The binder, an antibody Fv, covered a patch of helices and adjoining loops on the archaeal UPF0235 protein CXT67_07915. This surface mixed polar and charged side chains with a nonpolar glycine-leucine-proline stretch. Every structure and binding effect described here was computed, and none was measured.

Target: MTAMTDINDVVTQSSSGDVSIAVELQPSSSTMGISGINEWRHRLQVKVTSPALKGAANQDLINLMSDFFGLPNSSVKLDSGAKDRRKRILLSDISLKLVIEKLEQYLANQYGSREGE

Starting Fv: VH: DVQLQESGPSLVKPSQTLSLTCSVTGDSLSSSFWSWIRKFPGNRLEYMGYVSSLGNTAYNPSLKSRISITRDTSKNQYYLDLNSVTTEDTATYYCANGVTYYWGQGTLVTVSA VL: DIVLTQSPATLSVTPGNSVSLSCRASQSIGTALHWYQQKSHESPRLLIKYTTQSISGIPSRFSGSGSGTDFTLSINSVETEDFGMYFCQQNITAPYTFGGGTKLEIK

Here is the predicted structure of the unmutated complex.
């Protein structure tokens, strides 16, 4: 059983006080969701179903982050990487502590679900 | 499971303030944004506003001068105040989790002299 | 405000038949659209989130499609428990407005 990477390596607080997440986006996937952490690149791995075309995958990412963190869409912004699979998302109106807690809890459950693979 | 329950008066006189409470169980107010929505006679739904996990608010511009949404995290409750009501504010009022998985049962408020 | 226009206002159907309900947005909302069912004396129930995403506990006969400004809720083989009101809601820009609703009733 492999130890989980520290969430603090992928999530930081920006100079504005917003929470910043480094993301590695996989578009055109059959599934939608947070799938893990790339431990070598310190990025949250996220799958979306829309293709990387005309911003559709970016909108899926924003919708997914909004849904996951319990935020209105306007509190989730793409900070960088509009045309790159390596993205940075800014979350406003949410604490760093809460972001870390939600991710840790989700990934612990996800790890348990994938254990039999 | 998250549960929401509205409470407050069922009858309010014109020009008064309509005040409602939403009691939340099964989740913390600090984990999401929390909404007020109302349904008028004739089945029209209106999104009224929300309070965020940090306590910030956003309001429907049509209500901005009259509406206030506040919260008490120690009681896990959030509140609606709607000032200067008229009979046009007669509606069923719902509280809801912000991504709208969970709704309260709704409470009918009648504004009548 | 983003206006959502639902059509038809009323849809009469015999149980066992399939129907489609339309929701049109006044400007692009991407895929940030939710569908709700509300039966008499009940609170709204989320059926589909973000245009196509299923909700646990909702029968698979409910599905959603569309993007941008044109959205559809499909109900395959309508059952008697499906009668009631259906609303769409956009979740991209506050205020998160609702459509005017479609009433699904028995023919």
């Amino acid at each position: 059983m492999t130890a989980m990477t520290d969430i603090n390596d992928v999530v930081t607080q920006s100079s504005s006080g917003d929470v910043s997440i480094a993301v590695e986006l996989q578009p055109s996937s059959s599934t939608m969701g947070i799938s893990g952490i790339n431990e070598w690149r310190h990025r949250l791995q996220v799958k979306v179903t829309s293709p990387a075309l005309k911003g559709a995958a970016n909108q899926d990412l924003i919708n997914l982050m909004s849904d996951f963190f319990g935020l209105p869409n306007s509190s989730v912004k793409l900070d960088s990487g509009a045309k790159d699979r390596r993205k940075r998302i800014l979350l406003s109106d949410i604490s760093l502590k809460l972001v870390i807690e939600k991710l840790e809890q989700y990934l612990a459950n996800q790890y348990g679900s994938r254990e039999g693979e | 499971d998250v549960q929401l329950q509205e409470s407050g008066p069922s009858l309010v006189k014109p020009s008064q303030t309509l005040s409602l409470t939403c009691s939340v169980t099964g989740d913390s107010l600090s984990s999401s944004f929390w909404s007020w929505i109302r349904k008028f006679p004739g089945n029209r739904l209106e999104y009224m506003g929300y309070v965020s996990s940090l306590g910030n608010t956003a309001y429907n511009p049509s209500l901005k001068s009259r509406i206030s949404i506040t919260r008490d995290t120690s009681k896990n409750q959030y509140y609606l105040d709607l000032n200067s009501v008229t009979t046009e504010d007669t509606a069923t009022y719902y509280c809801a989790n912000g991504v709208t998985y969970y709704w309260g049962q709704g409470t009918l408020v009648t504004v009548s002299a | 405000d983003i206006v959502l226009t639902q059509s038809p206002a009323t849809l009469s159907v015999t149980p066992g038949n399939s129907v489609s309900l339309s929701c049109r947005a006044s400007q692009s909302i991407g895929t940030a659209l939710h569908w709700y069912q509300q039966k008499s004396h009940e609170s709204p129930r989320l059926l589909i989130k973000y245009t196509t995403q299923s909700i646990s506990g909702i029968p698979s006969r409910f599905s959603g499609s569309g993007s941008g400004t044109d959205f559809t809720l499909s109900i395959n083989s309508v059952e008697t428990e499906d009668f009631g009101m259906y609303f769409c809601q956009q979740n991209i820009t506050a205020p998160y407005t609702f459509g005017g609703g479609t009433k699904l009733e028995i023919k």

Numbering runs sequentially along each chain. Binder residues are labelled heavy or light, and all others belong to the target. Each round was compared with the reference, the best design so far.

At the start, heavy F33 lay against target G70, L71 and P72, with heavy Y50 and light Y96 also on the proline. CDR-H2 met the loop around D93, and heavy S31 reached K102. The light chain faced helix residues N63 and D67.

## Round 1

With heavy S32L, heavy F33L, heavy L54F and light A32K, computed binding went down sharply. Heavy F33, in CDR-H1, had covered G70 to P72 and shared a backbone hydrogen bond with G70, while heavy L54, in CDR-H2, had rested on D93, I94 and S95. The other two positions had only grazed the target. The variant could not be placed reliably, so its contacts were unknown. Losing the broad aromatic face may have contributed.

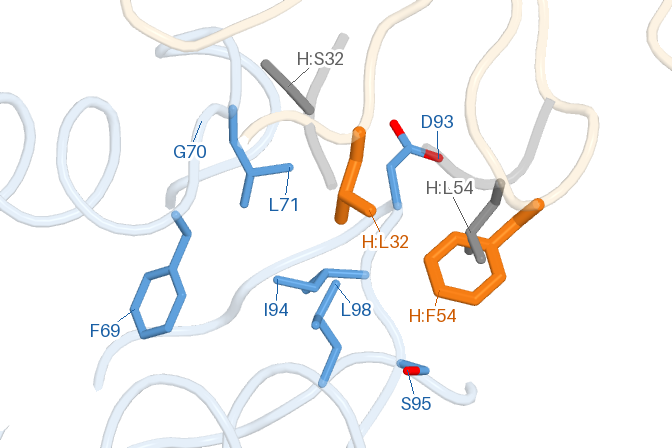
Heavy L54F and heavy S32L near target G70, L71 and D93 to S95, with old side chains gray, new ones orange and target residues blue. Throughout, dashed lines are the polar contacts of just the one model drawn; a bond that most other predictions lack is treated as absent in the text.

## Round 2

Heavy F33Y, heavy V99N and light G30W were together predicted to improve binding. The tyrosine kept the phenylalanine's contacts. In CDR-H3, valine had scarcely reached D67, whereas heavy N99, with its polar amide, hydrogen-bonded to that residue's backbone and lay against G70. In CDR-L1, light W30 spread over G55, A56 and Q59, where glycine had made no lasting contact. Either addition could explain the gain. All three swaps entered the reference.

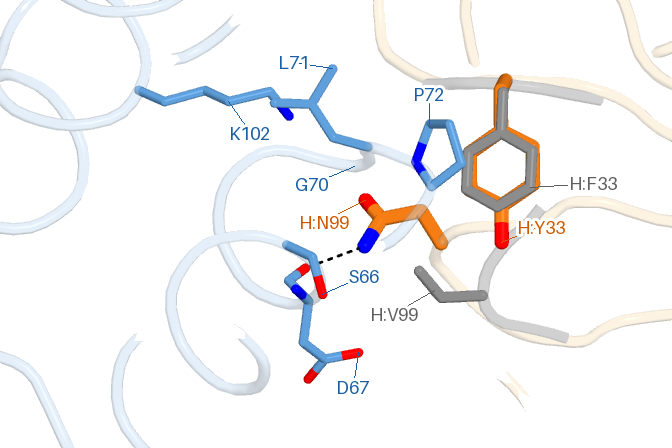
Heavy F33Y and heavy V99N beside target D67, G70, L71 and P72.

## Round 3

The variant with heavy Y33H, heavy S53R, heavy N99G and light I92F scored far below the reference in predicted binding. No dependable pose emerged. Histidine offered a smaller, more polar ring to the G70 to P72 stretch, and glycine removed the amide beside D67. Bulk was added at heavy 53, near D93, I94 and L98, and at light 92, which had leaned on Q59 from CDR-L3. Any of these could have hurt.

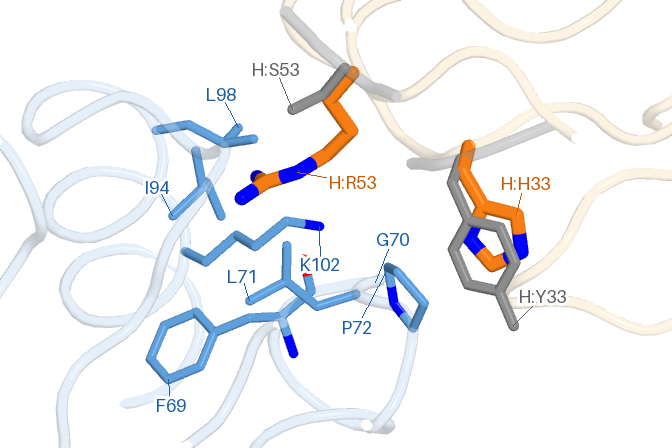
Heavy Y33H and heavy S53R, overlaid on the earlier pose, near target G70 to P72, I94 and L98.

## Round 4

Heavy S32T, heavy S52A, heavy N56F and light I92V gave what was expected to be a much weaker binder. Heavy S52 and heavy N56, both in CDR-H2, had hydrogen-bonded to D93, and neither new side chain could donate such a bond. Leaving the carboxylate without partners seemed likelier to matter than the conservative swaps near G70 and Q59, though the model settled on no clear arrangement.

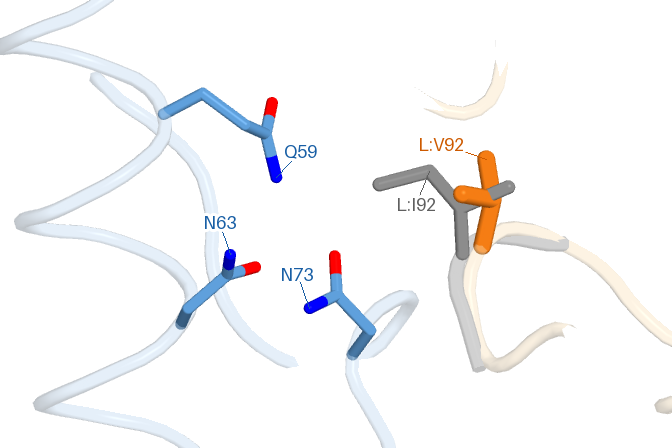
Light I92V, overlaid on the earlier pose, near target Q59, N63 and N73.

## Round 5

Combining heavy Y50H, heavy S52Y, heavy L54F and light A32L was predicted to be very harmful. CDR-H2 had supplied a tyrosine against P72, a serine bonded to D93 and a leucine on D93 and I94. The first ring shrank and the other two residues became aromatic, perhaps crowding that loop, while light 32 grew beside N63. The resulting pose was too uncertain to confirm any clash.

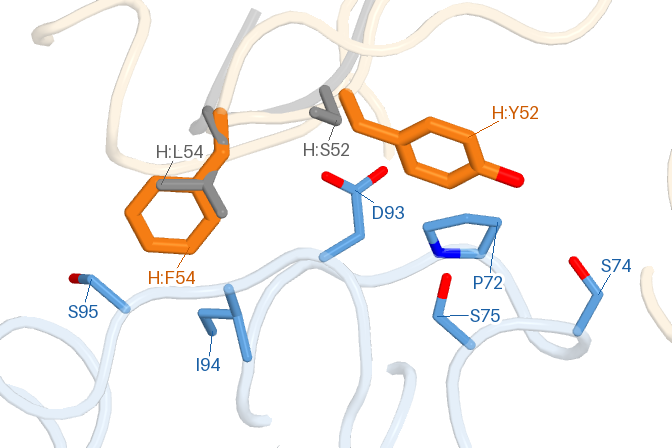
Heavy L54F and heavy S52Y, overlaid on the earlier pose, near target P72 and D93 to S95.

## Round 6

Computed binding fell steeply with heavy S31W, heavy L54W and light I92L. Heavy S31 had bonded to K102 through its backbone, heavy L54 had covered D93 and I94, and light I92 had touched Q59. Two tryptophans may have been too bulky for this edge of the site, but there was no trustworthy complex to inspect.

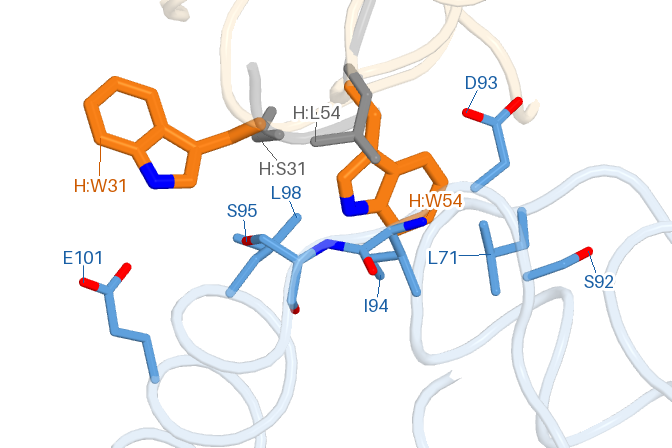
Heavy L54W and heavy S31W, overlaid on the earlier pose, near target D93, I94, L98 and E101.

## Round 7

Heavy Y33W, heavy L54I, light A32K and light Y96L were predicted to impair binding severely. Heavy W33 still covered G70 to P72 but lacked the backbone bond to G70, and light L96, in CDR-L3, gave up the tyrosine's contact with P72. Heavy I54 packed as leucine had.

Light K32 gained hydrogen bonds to N63 and N73, while light T31 lost its bond to N63. Heavy N99 bonded to D67 but no longer to its backbone, and heavy Y101 came against that residue. The new contacts apparently could not offset the looser hold around the proline.

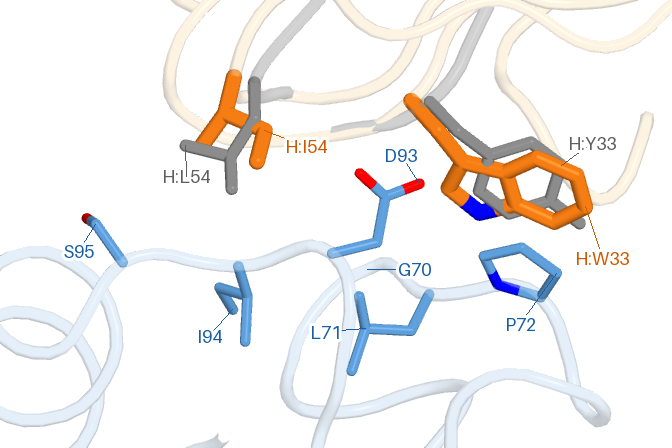
Heavy Y33W and heavy L54I against target G70 to P72 and D93 to S95.

## Round 8

With heavy S31N, light A32S, light N91S and light I92L, computed binding went up. Light S32 added a hydroxyl and hydrogen-bonded to N63, which alanine had only brushed. Light L92 traded the packing on Q59 for a backbone hydrogen bond to N73. Heavy N31 kept the backbone bond to K102, and light 91 remained marginal to N73. The two new bonds plausibly helped, although no swap was tested alone. All four were carried into the reference.

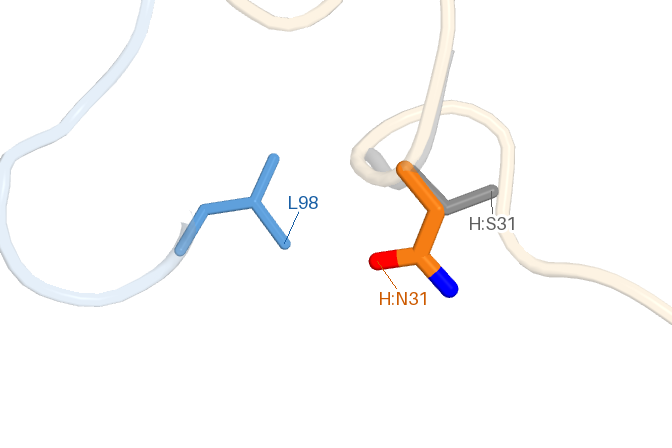
Heavy S31N beside target L98.

## Round 9

Heavy S30T, heavy S32Q and light T31K were predicted to be harmless as a set, leaving binding about level. Heavy 30 still only skimmed L98, while the longer heavy Q32 now rested on G70. Light K31 bonded to target S50 in place of threonine's bond to N63, and heavy N99 lost its bond to the D67 backbone. Gains and losses seemed to cancel, and the reference stayed.

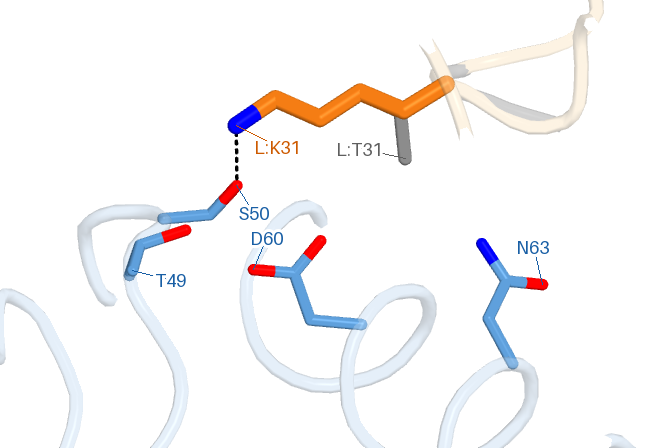
Light T31K near target T49, S50, D60 and N63.

## Round 10

A much weaker binder was expected from heavy S32F, heavy L54M, heavy N99E and light Y50D. Heavy N99 had bonded to the D67 backbone, and light Y50, in CDR-L2, had lain across N63 and D67. Both became acidic, so repulsion from D67 was a reasonable suspicion. With no credible pose, the swaps near G70 and I94 could not be cleared either.

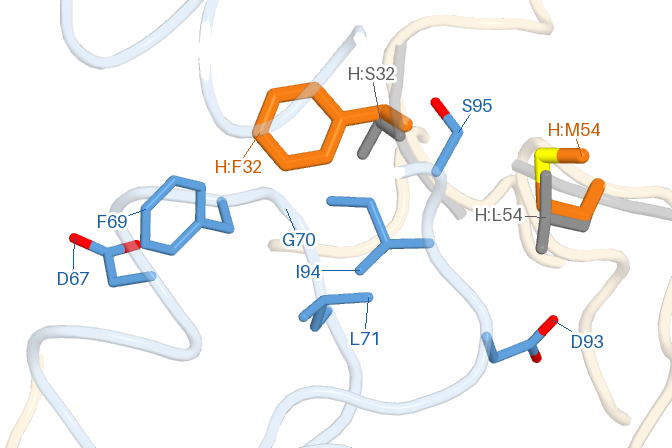
Heavy L54M and heavy S32F, overlaid on the earlier pose, near target D67, G70, D93 and I94.

## Round 11

Heavy N31Y, heavy Y33L, heavy Y101H and light K49Y sent computed binding far down. In the reference, the framework residue light K49 formed a salt bridge with D67, and heavy Y101 hydrogen-bonded to it from CDR-H3. The swaps removed that positive charge, shortened the tyrosine's reach, took the ring off G70 to P72 and added bulk near K102. The binder's position became uncertain, and these effects could not be separated.

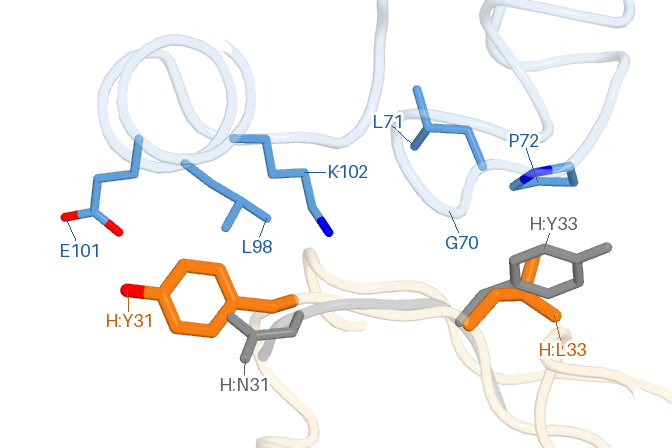
Heavy Y33L and heavy N31Y, overlaid on the earlier pose, near target G70 to P72, L98 and K102.

## Round 12

Predicted binding for heavy N99Y, light S32E, light S91L and light L92I scored well below the reference. Three of the replaced residues had made hydrogen bonds: heavy N99 to the D67 backbone, light S32 to N63 and light L92 to N73. Larger side chains at heavy 99, light 32 and light 91 may have disturbed this network, though no reliable placement was found.

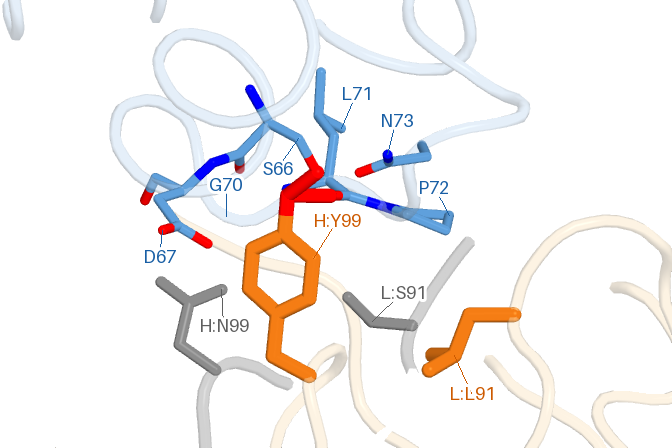
Heavy N99Y and light S91L near target D67, G70, P72 and N73.

## Round 13

Heavy Y33E, heavy Y50S, heavy L54M and light T31S were predicted to be strongly harmful. Both tyrosines had pressed on P72, and aromatic faces generally suit a proline ring better than a carboxylate or a small hydroxyl does. The swaps at the I94 and N63 contacts were chemically milder. The pose was unresolved, so blaming the lost rings remained an inference.

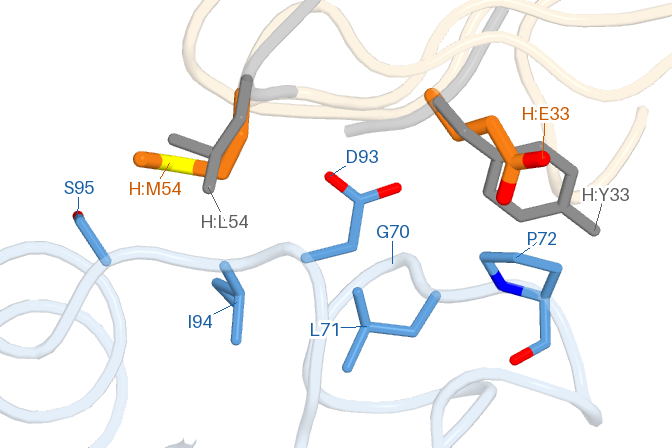
Heavy Y33E and heavy L54M, overlaid on the earlier pose, near target G70 to P72, D93 and I94.

## Round 14

Computed binding dropped heavily with heavy S32D, heavy N56G and light L92I. The binder shifted, and neither heavy D32 nor heavy G56 held a contact. D93 lost its hydrogen bonds from both heavy 56 and heavy S52, while light I92 merely grazed N73 where leucine had bonded. The bonds from heavy N31 to K102 and heavy N99 to the D67 backbone also disappeared. Local changes had apparently loosened the wider interface.

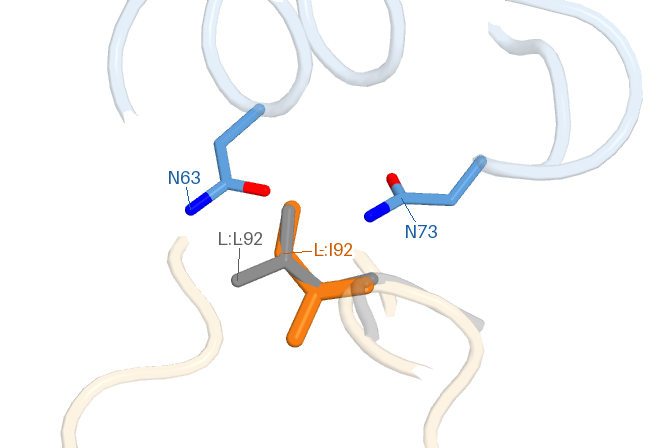
Light L92I near target N63 and N73, with the old binder overlaid on the new pose.

## Round 15

The set of heavy Y33L, heavy S53R, light Y50K and light S91F was predicted to impair binding greatly. It removed the rings covering G70 to P72 and N63 and D67, and enlarged two serines at the fringes near D93 and N73. The new positive charges might have suited the nearby aspartates, but no convincing complex formed in the model.

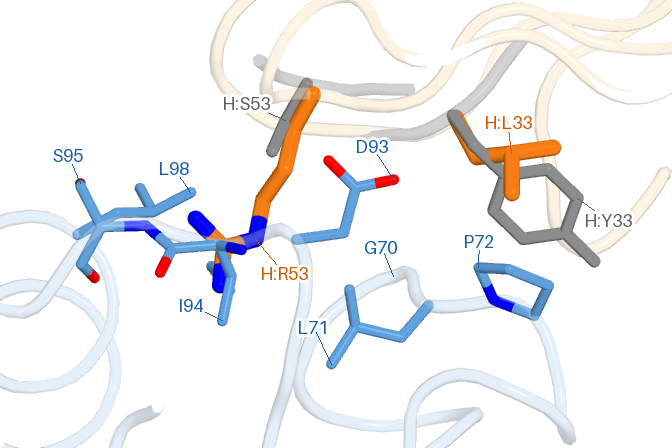
Heavy S53R and heavy Y33L, overlaid on the earlier pose, near target G70 to P72, D93 and L98.

## Round 16

Heavy N31S, heavy L54I, light W30G and light S91L yielded a design expected to be a weaker binder. Heavy S31 kept the K102 bond, heavy I54 extended the packing to S95, and light L91 remained marginal. Light G30, however, only brushed Q59, uncovering G55 and A56. New hydrogen bonds joined light S32 to N73 and light Y96 to S74, while those from heavy N99 to the D67 backbone and light L92 to N73 vanished. The decline was consistent with a useful role for the tryptophan, without isolating it.

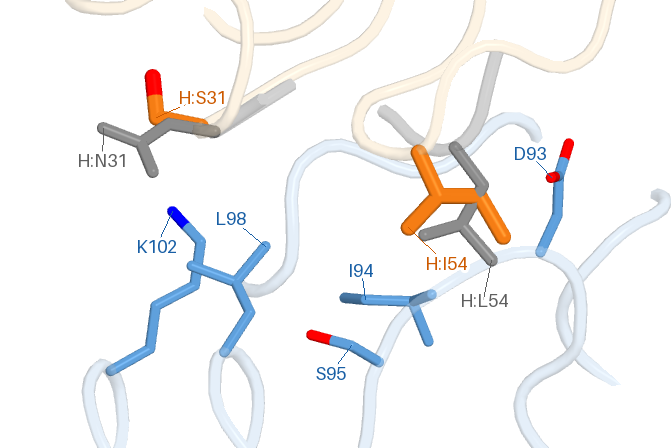
Heavy L54I and heavy N31S near target D93 to S95, L98 and K102.

## The design and its target

The best design was the round 8 reference, which had a confidently modelled interface and better predicted binding than the start. It carried heavy S31N, heavy F33Y, heavy V99N, light G30W, light A32S, light N91S and light I92L.

Final Fv: VH: DVQLQESGPSLVKPSQTLSLTCSVTGDSLSNSYWSWIRKFPGNRLEYMGYVSSLGNTAYNPSLKSRISITRDTSKNQYYLDLNSVTTEDTATYYCANGNTYYWGQGTLVTVSA VL: DIVLTQSPATLSVTPGNSVSLSCRASQSIWTSLHWYQQKSHESPRLLIKYTTQSISGIPSRFSGSGSGTDFTLSINSVETEDFGMYFCQQSLTAPYTFGGGTKLEIK

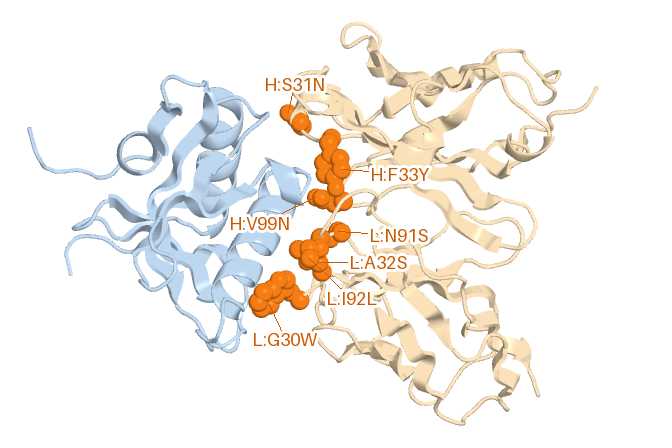
The final complex, with the target pale blue, the binder pale orange and side chains that differ from the start as orange spheres.

Because swaps always came in groups, preferences at single positions remained inferences. The predictions favored aromatic cover for target G70 to P72: tyrosine or phenylalanine at heavy 33, with its backbone bond intact, and tyrosines at heavy 50 and light 96. At D93 they favored the small donors heavy S52 and heavy N56, beside a medium aliphatic residue at heavy 54. At D67 they favored the positive light K49, the polar heavy N99 and heavy Y101, and the ring of light Y50.

Around the rim, the preferred design had tryptophan at light 30 over G55, A56 and Q59, small hydroxyls at light 31 and light 32 for N63, and backbone bonds from light L92 to N73 and heavy N31 to K102. The predictions argued against stripping rings from P72, removing donors from D93, adding bulk to CDR-H2 and placing acids beside D67.